Scientist: How does a small protein grip a surface where charged arginines sit among glycines, alanines and a tyrosine? That is the problem at this site on an MGMT family protein from Actinomycetota.

The target sequence is: MSRSTTLEQILTIVESIPAGRVTTYGSIADHVEGASARSVGHTLRTDGHEAPWWRVVNASGRPAPGVEQAARRHFSAEHTPLVEHGDGTYSVDLGAAMWQVSEGGGVDLGNRERIAATP

The starting minibinder, 74 residues long, is: SLKEEDVKTVSQFLDFAFEYGPEEVLKNLPELLSKFSKEEIKEIKEIFIEEPNFGISDKTSEKIIKILEEAINN

Predicted starting complex, target first:
Amino acid sequence: MSRSTTLEQILTIVESIPAGRVTTYGSIADHVEGASARSVGHTLRTDGHEAPWWRVVNASGRPAPGVEQAARRHFSAEHTPLVEHGDGTYSVDLGAAMWQVSEGGGVDLGNRERIAATP
Amino acid sequence: SLKEEDVKTVSQFLDFAFEYGPEEVLKNLPELLSKFSKEEIKEIKEIFIEEPNFGISDKTSEKIIKILEEAINN
Repeated sequence: MSRSTTLEQILTIVESIPAGRVTTYGSIADHVEGASARSVGHTLRTDGHEAPWWRVVNASGRPAPGVEQAARRHFSAEHTPLVEHGDGTYSVDLGAAMWQVSEGGGVDLGNRERIAATP
Repeated sequence: SLKEEDVKTVSQFLDFAFEYGPEEVLKNLPELLSKFSKEEIKEIKEIFIEEPNFGISDKTSEKIIKILEEAINN
């Protein structure tokens, strides 16, 4: 069967991230041969405009430099849990929002269990 | 994802810096730089300054740049 390009695999994973959840550049790169955290970031910057690019953050839960306010509007609309910092910046609460990348775009069993435990 | 201990090349350093951000880079900088020649550190600095994805206007990134310059020049 045909294999998807690195770019196509990255975008397929990003399009699978549920609203209110996020993953990291490194986590995507771990599931795509030939990808690195930097190359995932580059792909989203250049080719990710139609995908939910804000759902991909760095390991500290921060969106890419320059898009923090655009990402915040999306996070607010999707009820993504955020942590506010004393310097006026924010990050995504990865402990609450991290979505586990899985084969073929994934099922997030952690999210399902966390939803069931929340009143 | 790439851990600090696995960083061996300039490209891996830059991937680490991108994924973890300037605070984590600064914390690990002595160990990270111990693996590189002055020529490699110069390459790291040039890319770190020039690439938009690093967002280098913060105080932590300024500290990182100063340490890189010292390692190049001493």

Colleague: Structures and binding outcomes here are all computed predictions, untested by experiment. At the start, the binder's first helix lays Leu14, Asp15, Phe18, Glu19 and Tyr20 against the target, while its Glu51 forms a salt bridge with target Arg38. Each step is made from the best design so far, the parent, and compared with it.

Scientist: What comes of asparagine in place of Asp15, with threonine in place of Phe18?

Colleague: Predicted affinity falls sharply, so the parent stays. Asp15 hydrogen-bonds to target Ser36 and the Arg38 backbone, and Phe18 rests against target Tyr25, Ala37, Arg38 and Gly41. The variant has no reliable placement. Losing the charge or the ring could be responsible, but this step cannot separate them.

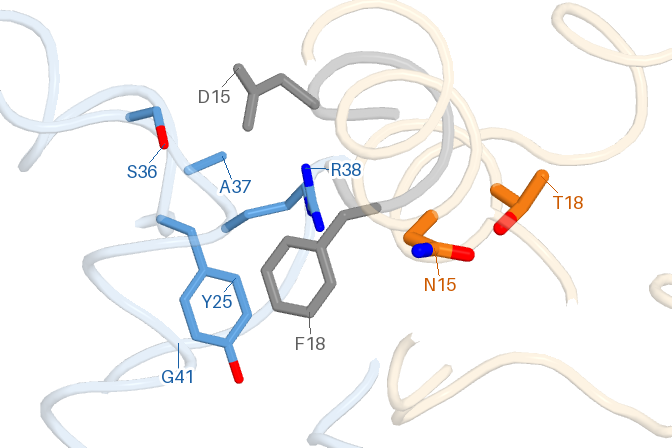
Asparagine in place of Asp15 and threonine in place of Phe18, overlaid on the parent's pose, with old side chains gray, new ones orange, and target Tyr25, Ser36 and Arg38 blue. The close-ups each come from a single predicted structure, whose polar contacts are dashed; the text follows the consensus of the predictions, so the two can differ.

Scientist: And phenylalanine in place of Pro52, in the third helix?

Colleague: Predicted affinity rises, making this the parent. Proline has no lasting target contact, whereas the new ring lies against target Arg38. That added packing probably outweighs the hydrogen bond lost between binder Asn53 and target Arg45.

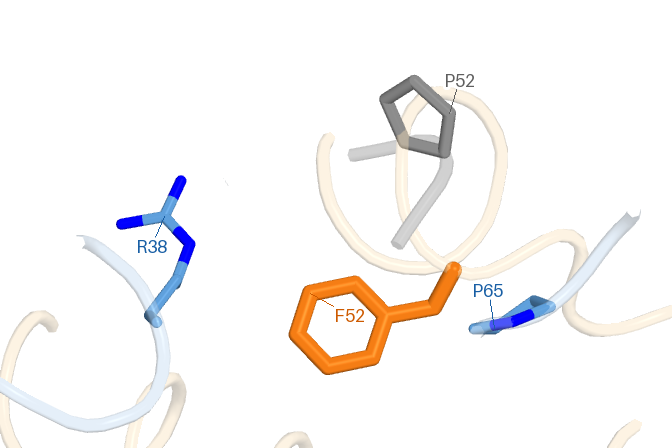
Phenylalanine in place of Pro52, with target Arg38 and Pro65.

Scientist: What about tryptophan in place of Glu19?

Colleague: It brings a steep fall in predicted affinity and is dropped. Glu19 touches target Gly26 and Ala59 and hydrogen-bonds to both backbones. With tryptophan, the binding arrangement becomes uncertain, perhaps because a bulky ring cannot fit so close to the target's main chain.

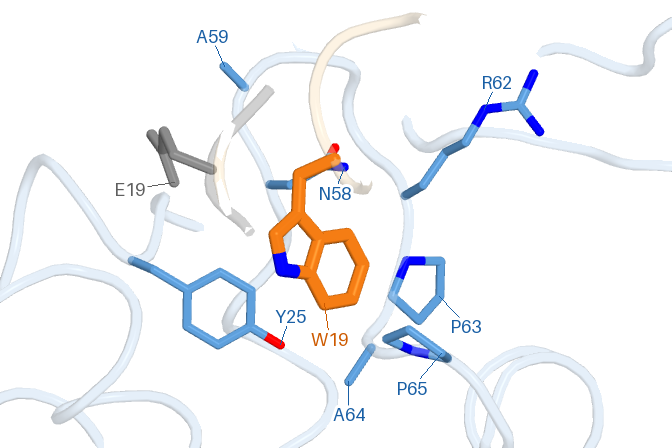
Tryptophan in place of Glu19, overlaid on the parent's pose, with target Tyr25, Ala59 and Arg62.

Scientist: How about tryptophan in place of Phe18, together with phenylalanine in place of Ile56, in a loop?

Colleague: Predicted affinity rises, and both carry forward. Trp18 keeps the old ring's partners and also reaches target His42, Arg45 and Pro65, while Phe56 only grazes target Gly66, where isoleucine has no regular contact. The binder shifts: its Glu23 pairs with target Arg62 and its Phe52 meets target Pro65, though Glu19 loses some contacts. The broader ring at 18 looks important, but this step alone cannot assign credit.

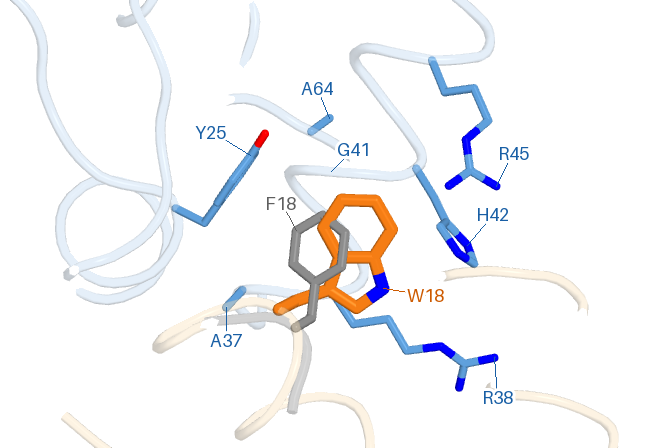
Tryptophan in place of Phe18, with target Tyr25, Arg38, His42 and Arg45.

Scientist: What follows from isoleucine in place of Trp18 and tyrosine in place of Glu19?

Colleague: Predicted affinity falls a long way, and neither is kept. The parent has tryptophan's broad packing, with Glu19 against target Gly26 and Ala59; the variant cannot be placed with confidence. A branched side chain may cover too little, tyrosine may crowd the target's backbone, or both.

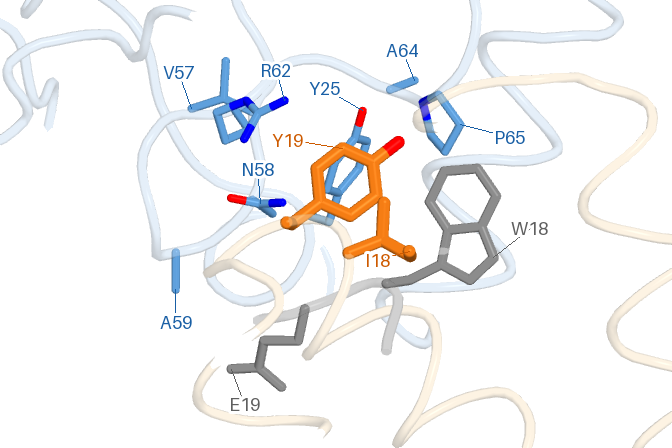
Isoleucine in place of Trp18 and tyrosine in place of Glu19, overlaid on the parent's pose, with target Tyr25, Ala59 and Pro65.

Scientist: And serine in place of Asp58, in the fourth helix?

Colleague: A rise in predicted affinity makes this the new parent. Neither residue touches the target consistently. Elsewhere, the backbone of binder Ser1 gains a hydrogen bond to target Asp30, and Phe52 loses its packing with target Pro65. These contacts do not clearly explain the gain.

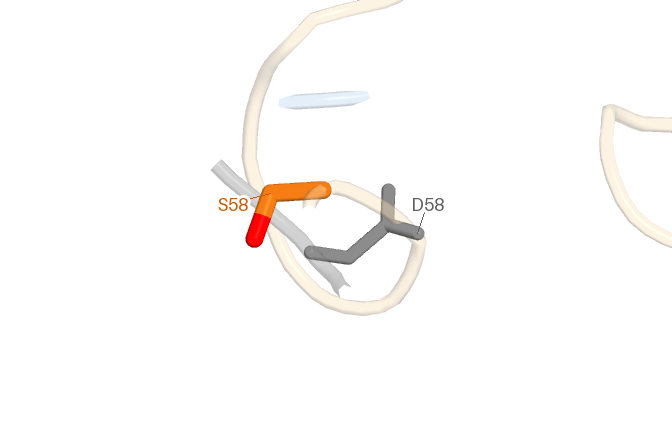
Serine in place of Asp58, with no target residue near enough to draw.

Scientist: What does tyrosine in place of Trp18 do?

Colleague: Predicted affinity falls heavily, so tryptophan stays. Tyrosine still meets target Ala37, Arg38 and Gly41, but misses Tyr25, His42, Arg45 and Ala64. Binder Glu23 also loses its salt bridge. A single ring with a hydroxyl apparently cannot cover what the fused rings do.

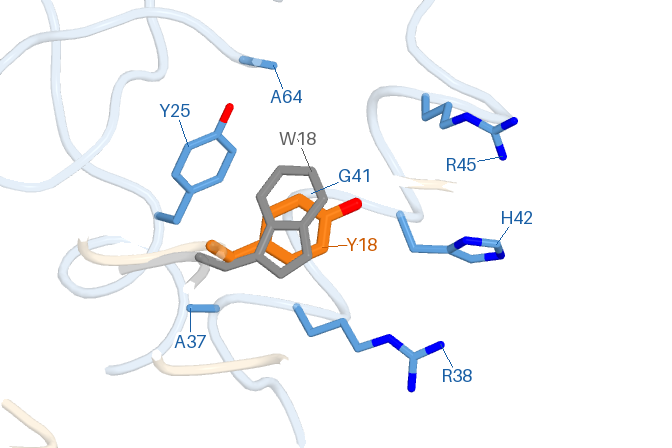
Tyrosine in place of Trp18, with target Tyr25, Arg38, His42 and Arg45.

Scientist: And methionine in place of Leu14, in the first helix?

Colleague: Predicted affinity holds about level, and the parent stands. Either side chain lies against target Arg38, and binder Phe52 regains its packing with target Pro65 to no evident benefit. Nonpolar chains of this size seem to serve equally here.

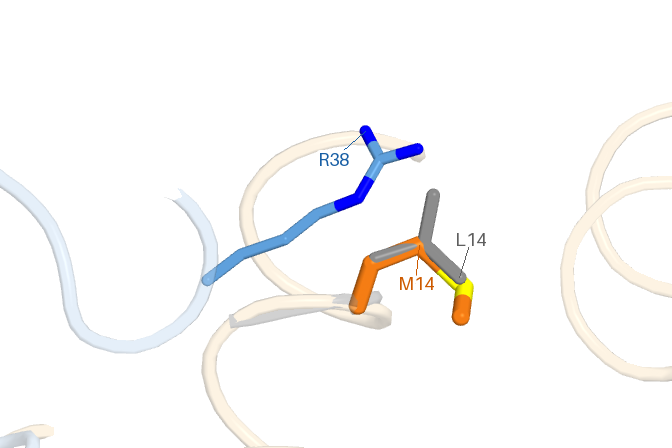
Methionine in place of Leu14, with target Arg38.

Scientist: What about methionine in place of Phe52?

Colleague: There is a large fall in predicted affinity, so Phe52 remains. In this parent the ring only brushes target Pro65, while methionine packs against it, so the local contact does not explain the result. Binder Ser1, Trp18 and Glu19 lose contacts with target Asp30, Ala64 and Gly26 respectively, suggesting that the ring helps position the rest of the interface.

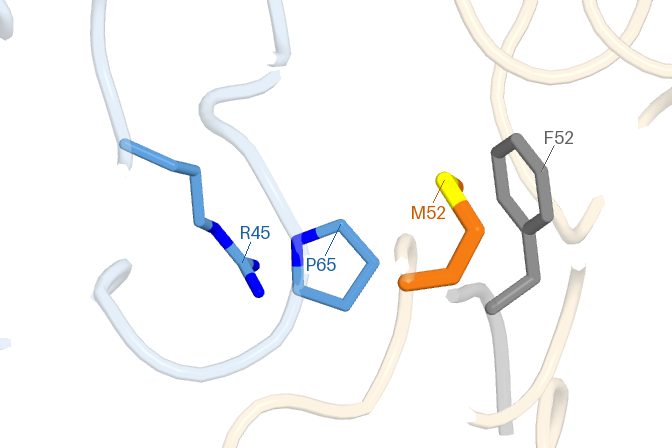
Methionine in place of Phe52, with target Arg45 and Pro65.

Scientist: Next door, how does glutamine in place of Glu51 fare?

Colleague: Predicted affinity falls steeply, and the change is discarded. Glutamate forms a salt bridge with target Arg38 and both hydrogen-bonds and packs with target His42. Glutamine manages only a hydrogen bond to that arginine, and binder Trp18 also loses the histidine. Since glutamine has nearly the same shape, the negative charge is probably what matters.

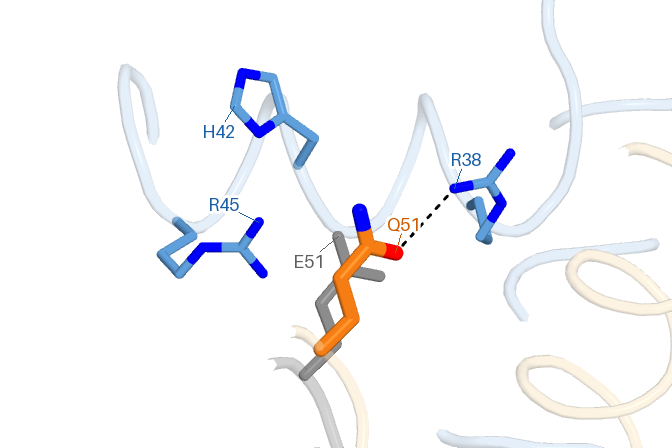
Glutamine in place of Glu51, with target Arg38, His42 and Arg45.

Scientist: What happens with phenylalanine in place of Trp18, restoring the starting residue?

Colleague: Predicted affinity falls far below the parent's, and Trp18 is retained. The smaller ring gives up target His42, Arg45 and Ala64, and binder Glu23, Phe54 and Phe56 lose contacts too. This isolates half of the earlier paired change: with Phe56 present, tryptophan itself matters, probably through its reach.

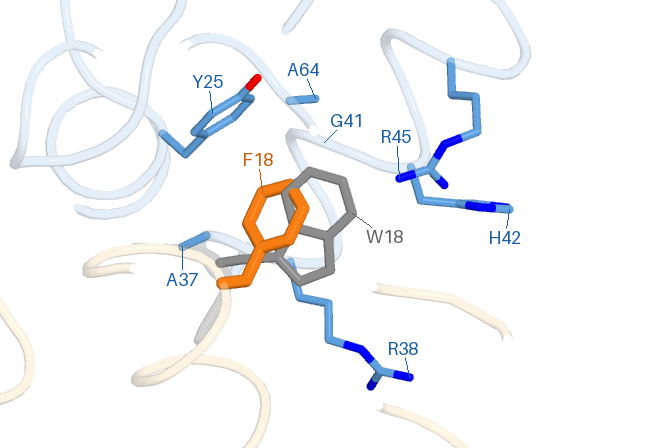
Phenylalanine in place of Trp18, with target Tyr25, His42, Arg45 and Ala64.

Scientist: And serine in place of Gly21, in the loop after the first helix?

Colleague: Predicted affinity falls, so glycine stays. Serine turns a glancing contact with target Asn58 into a hydrogen bond, but binder Ser1 loses its bond to target Asp30 and Glu19 rearranges its contacts. Glycine may allow a backbone turn that is worth more than the added bond.

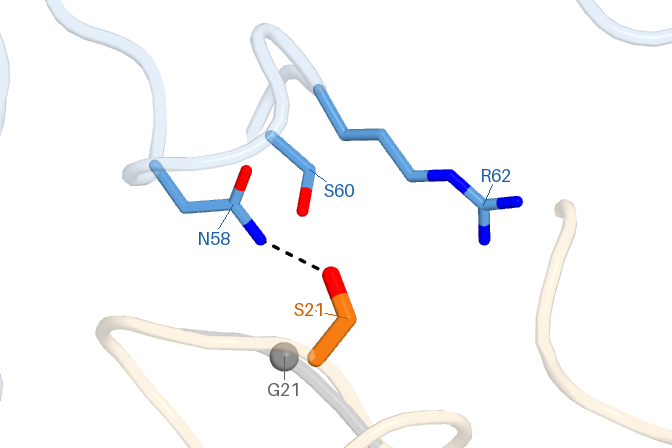
Serine in place of Gly21, with target Asn58, Ser60 and Arg62.

Scientist: What of phenylalanine in place of Asp15, plus leucine in place of the loop residue Phe54?

Colleague: Predicted affinity falls greatly, and both are dropped. In the parent, Asp15 bonds to target Ser36 and the Arg38 backbone, and Phe54 rests on target Pro65. No dependable arrangement emerges for the variant. A phenyl ring cannot make aspartate's hydrogen bonds, though the leucine may contribute as well.

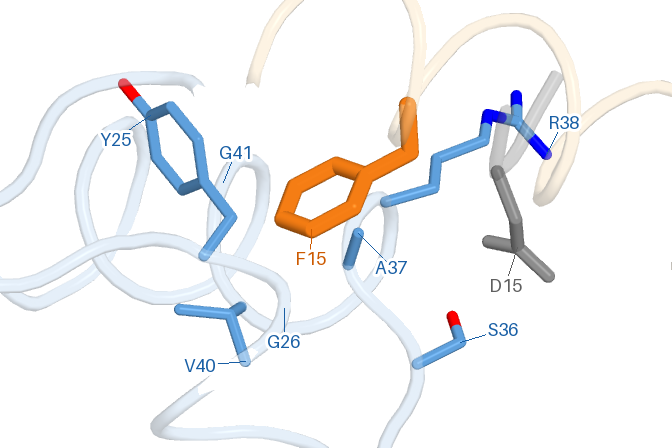
Phenylalanine in place of Asp15, overlaid on the parent's pose, with target Ser36, Ala37 and Arg38.

Scientist: How about tryptophan in place of Leu14 and tryptophan in place of Ile47, in the third helix?

Colleague: The pair causes a sharp fall in predicted affinity and is left behind. Position 14 still packs against target Arg38, and 47 still only skims it. Binder Phe54 moves from target Pro65 to Arg45, and Phe56 loses its backbone bond to target Glu68. The extra bulk seems to disturb the loop without improving the hold on Arg38.

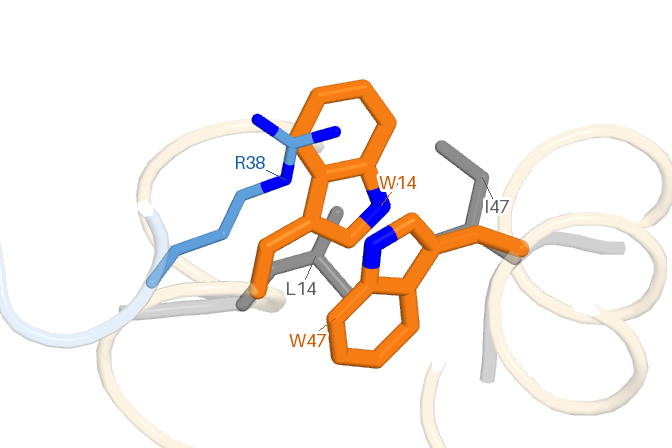
Tryptophan in place of both Leu14 and Ile47, with target Arg38.

Scientist: And leucine in place of Asp15?

Colleague: Predicted affinity falls drastically, so aspartate is kept. Leucine's side chain cannot bond to target Ser36 or the Arg38 backbone, and the binder has no trustworthy placement. Aspartate commonly accepts hydrogen bonds from exposed backbone at the start of a helix, which may be its role against this target.

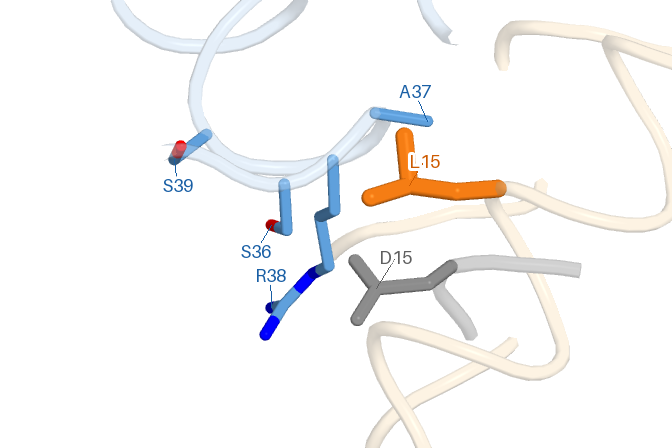
Leucine in place of Asp15, overlaid on the parent's pose, with target Ser36, Ala37, Arg38 and Ser39.

Scientist: What does tyrosine in place of Glu51 give?

Colleague: A large fall in predicted affinity, leaving the parent as it is. Glutamate engages target Arg38 and His42, whereas the tyrosine variant's position on the target is unresolved. A bulky neutral ring presumably cannot replace the charge pairing.

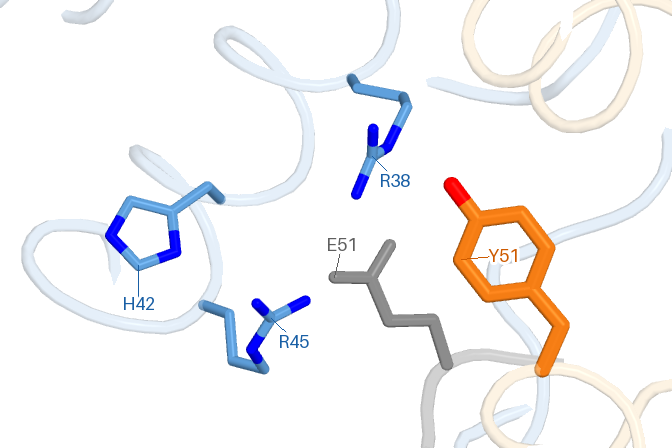
Tyrosine in place of Glu51, with target Arg38, His42 and Arg45.

Scientist: And aspartate in place of Glu51?

Colleague: Predicted affinity falls, though less than with glutamine or tyrosine, and Glu51 stays. Aspartate preserves the contacts with target Arg38 and His42 and adds a backbone bond to target Arg45. However, binder Trp18, Glu23 and Phe54 lose target Ala64, Arg62 and Pro65 respectively. The shorter acid may keep its salt bridge at the cost of the fit elsewhere.

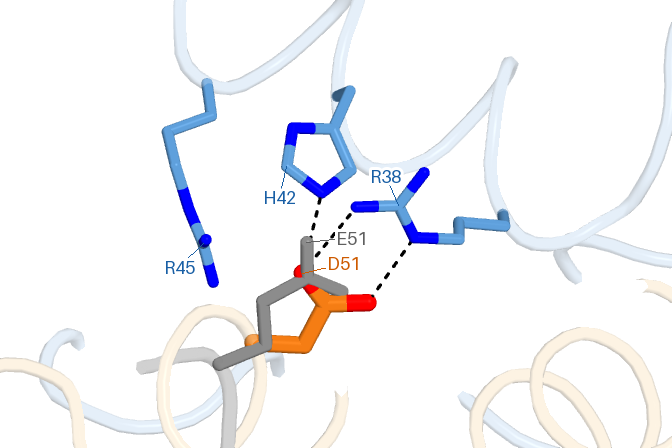
Aspartate in place of Glu51, with target Arg38, His42 and Arg45.

Scientist: What about histidine in place of Phe54?

Colleague: Predicted affinity is essentially unchanged, and the parent is retained. Both rings rest on target Pro65, so a flat face may be enough here, even a more polar one.

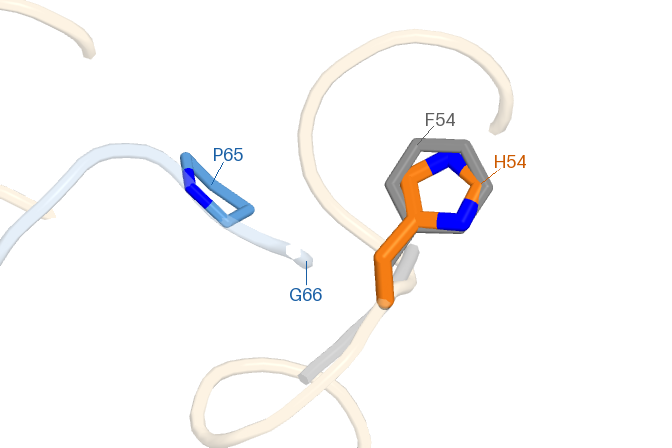
Histidine in place of Phe54, with target Pro65 and Gly66.

Scientist: Which design comes out best overall?

Colleague: The one with tryptophan in place of Phe18, phenylalanine in place of Pro52, phenylalanine in place of Ile56 and serine in place of Asp58. Its predicted affinity is far above the starting design's, and its interface is modelled with confidence.

Its sequence is: SLKEEDVKTVSQFLDFAWEYGPEEVLKNLPELLSKFSKEEIKEIKEIFIEEFNFGFSSKTSEKIIKILEEAINN

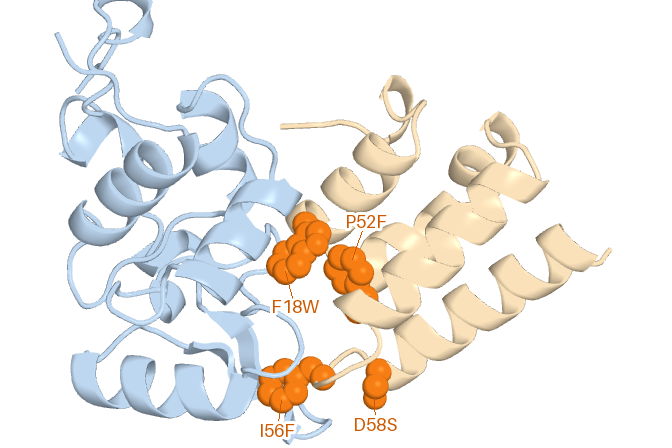
The whole final complex, with the target pale blue, the binder pale orange, and side chains that differ from the start as orange spheres.

Scientist: So what does this target want from a binder?

Colleague: The predictions favor tryptophan at binder position 18, spread over target Tyr25, Ala64 and the helix face from Ala37 to Arg45. They favor acids on either side: Asp15 for target Ser36 and the Arg38 backbone, and Glu51, where both charge and length appear to count, for target Arg38 and His42.

Around that core, binder Glu19 sits against target Gly26 and Ala59, and binder Glu23 pairs with target Arg62. Binder Phe56 lies on target Glu68, Thr89 and Tyr90, though its own contribution is never isolated. The predictions also prefer Gly21, Phe52 and Ser58 in the binder despite little or no direct contact, and accept leucine or methionine at 14 and phenylalanine or histidine at 54.

They argue against a smaller side chain at 18, removing the acid at 15 or 51, a large ring at 19, and tryptophans at 14 and 47 together. An added local contact is not favored for its own sake when others across the interface give way.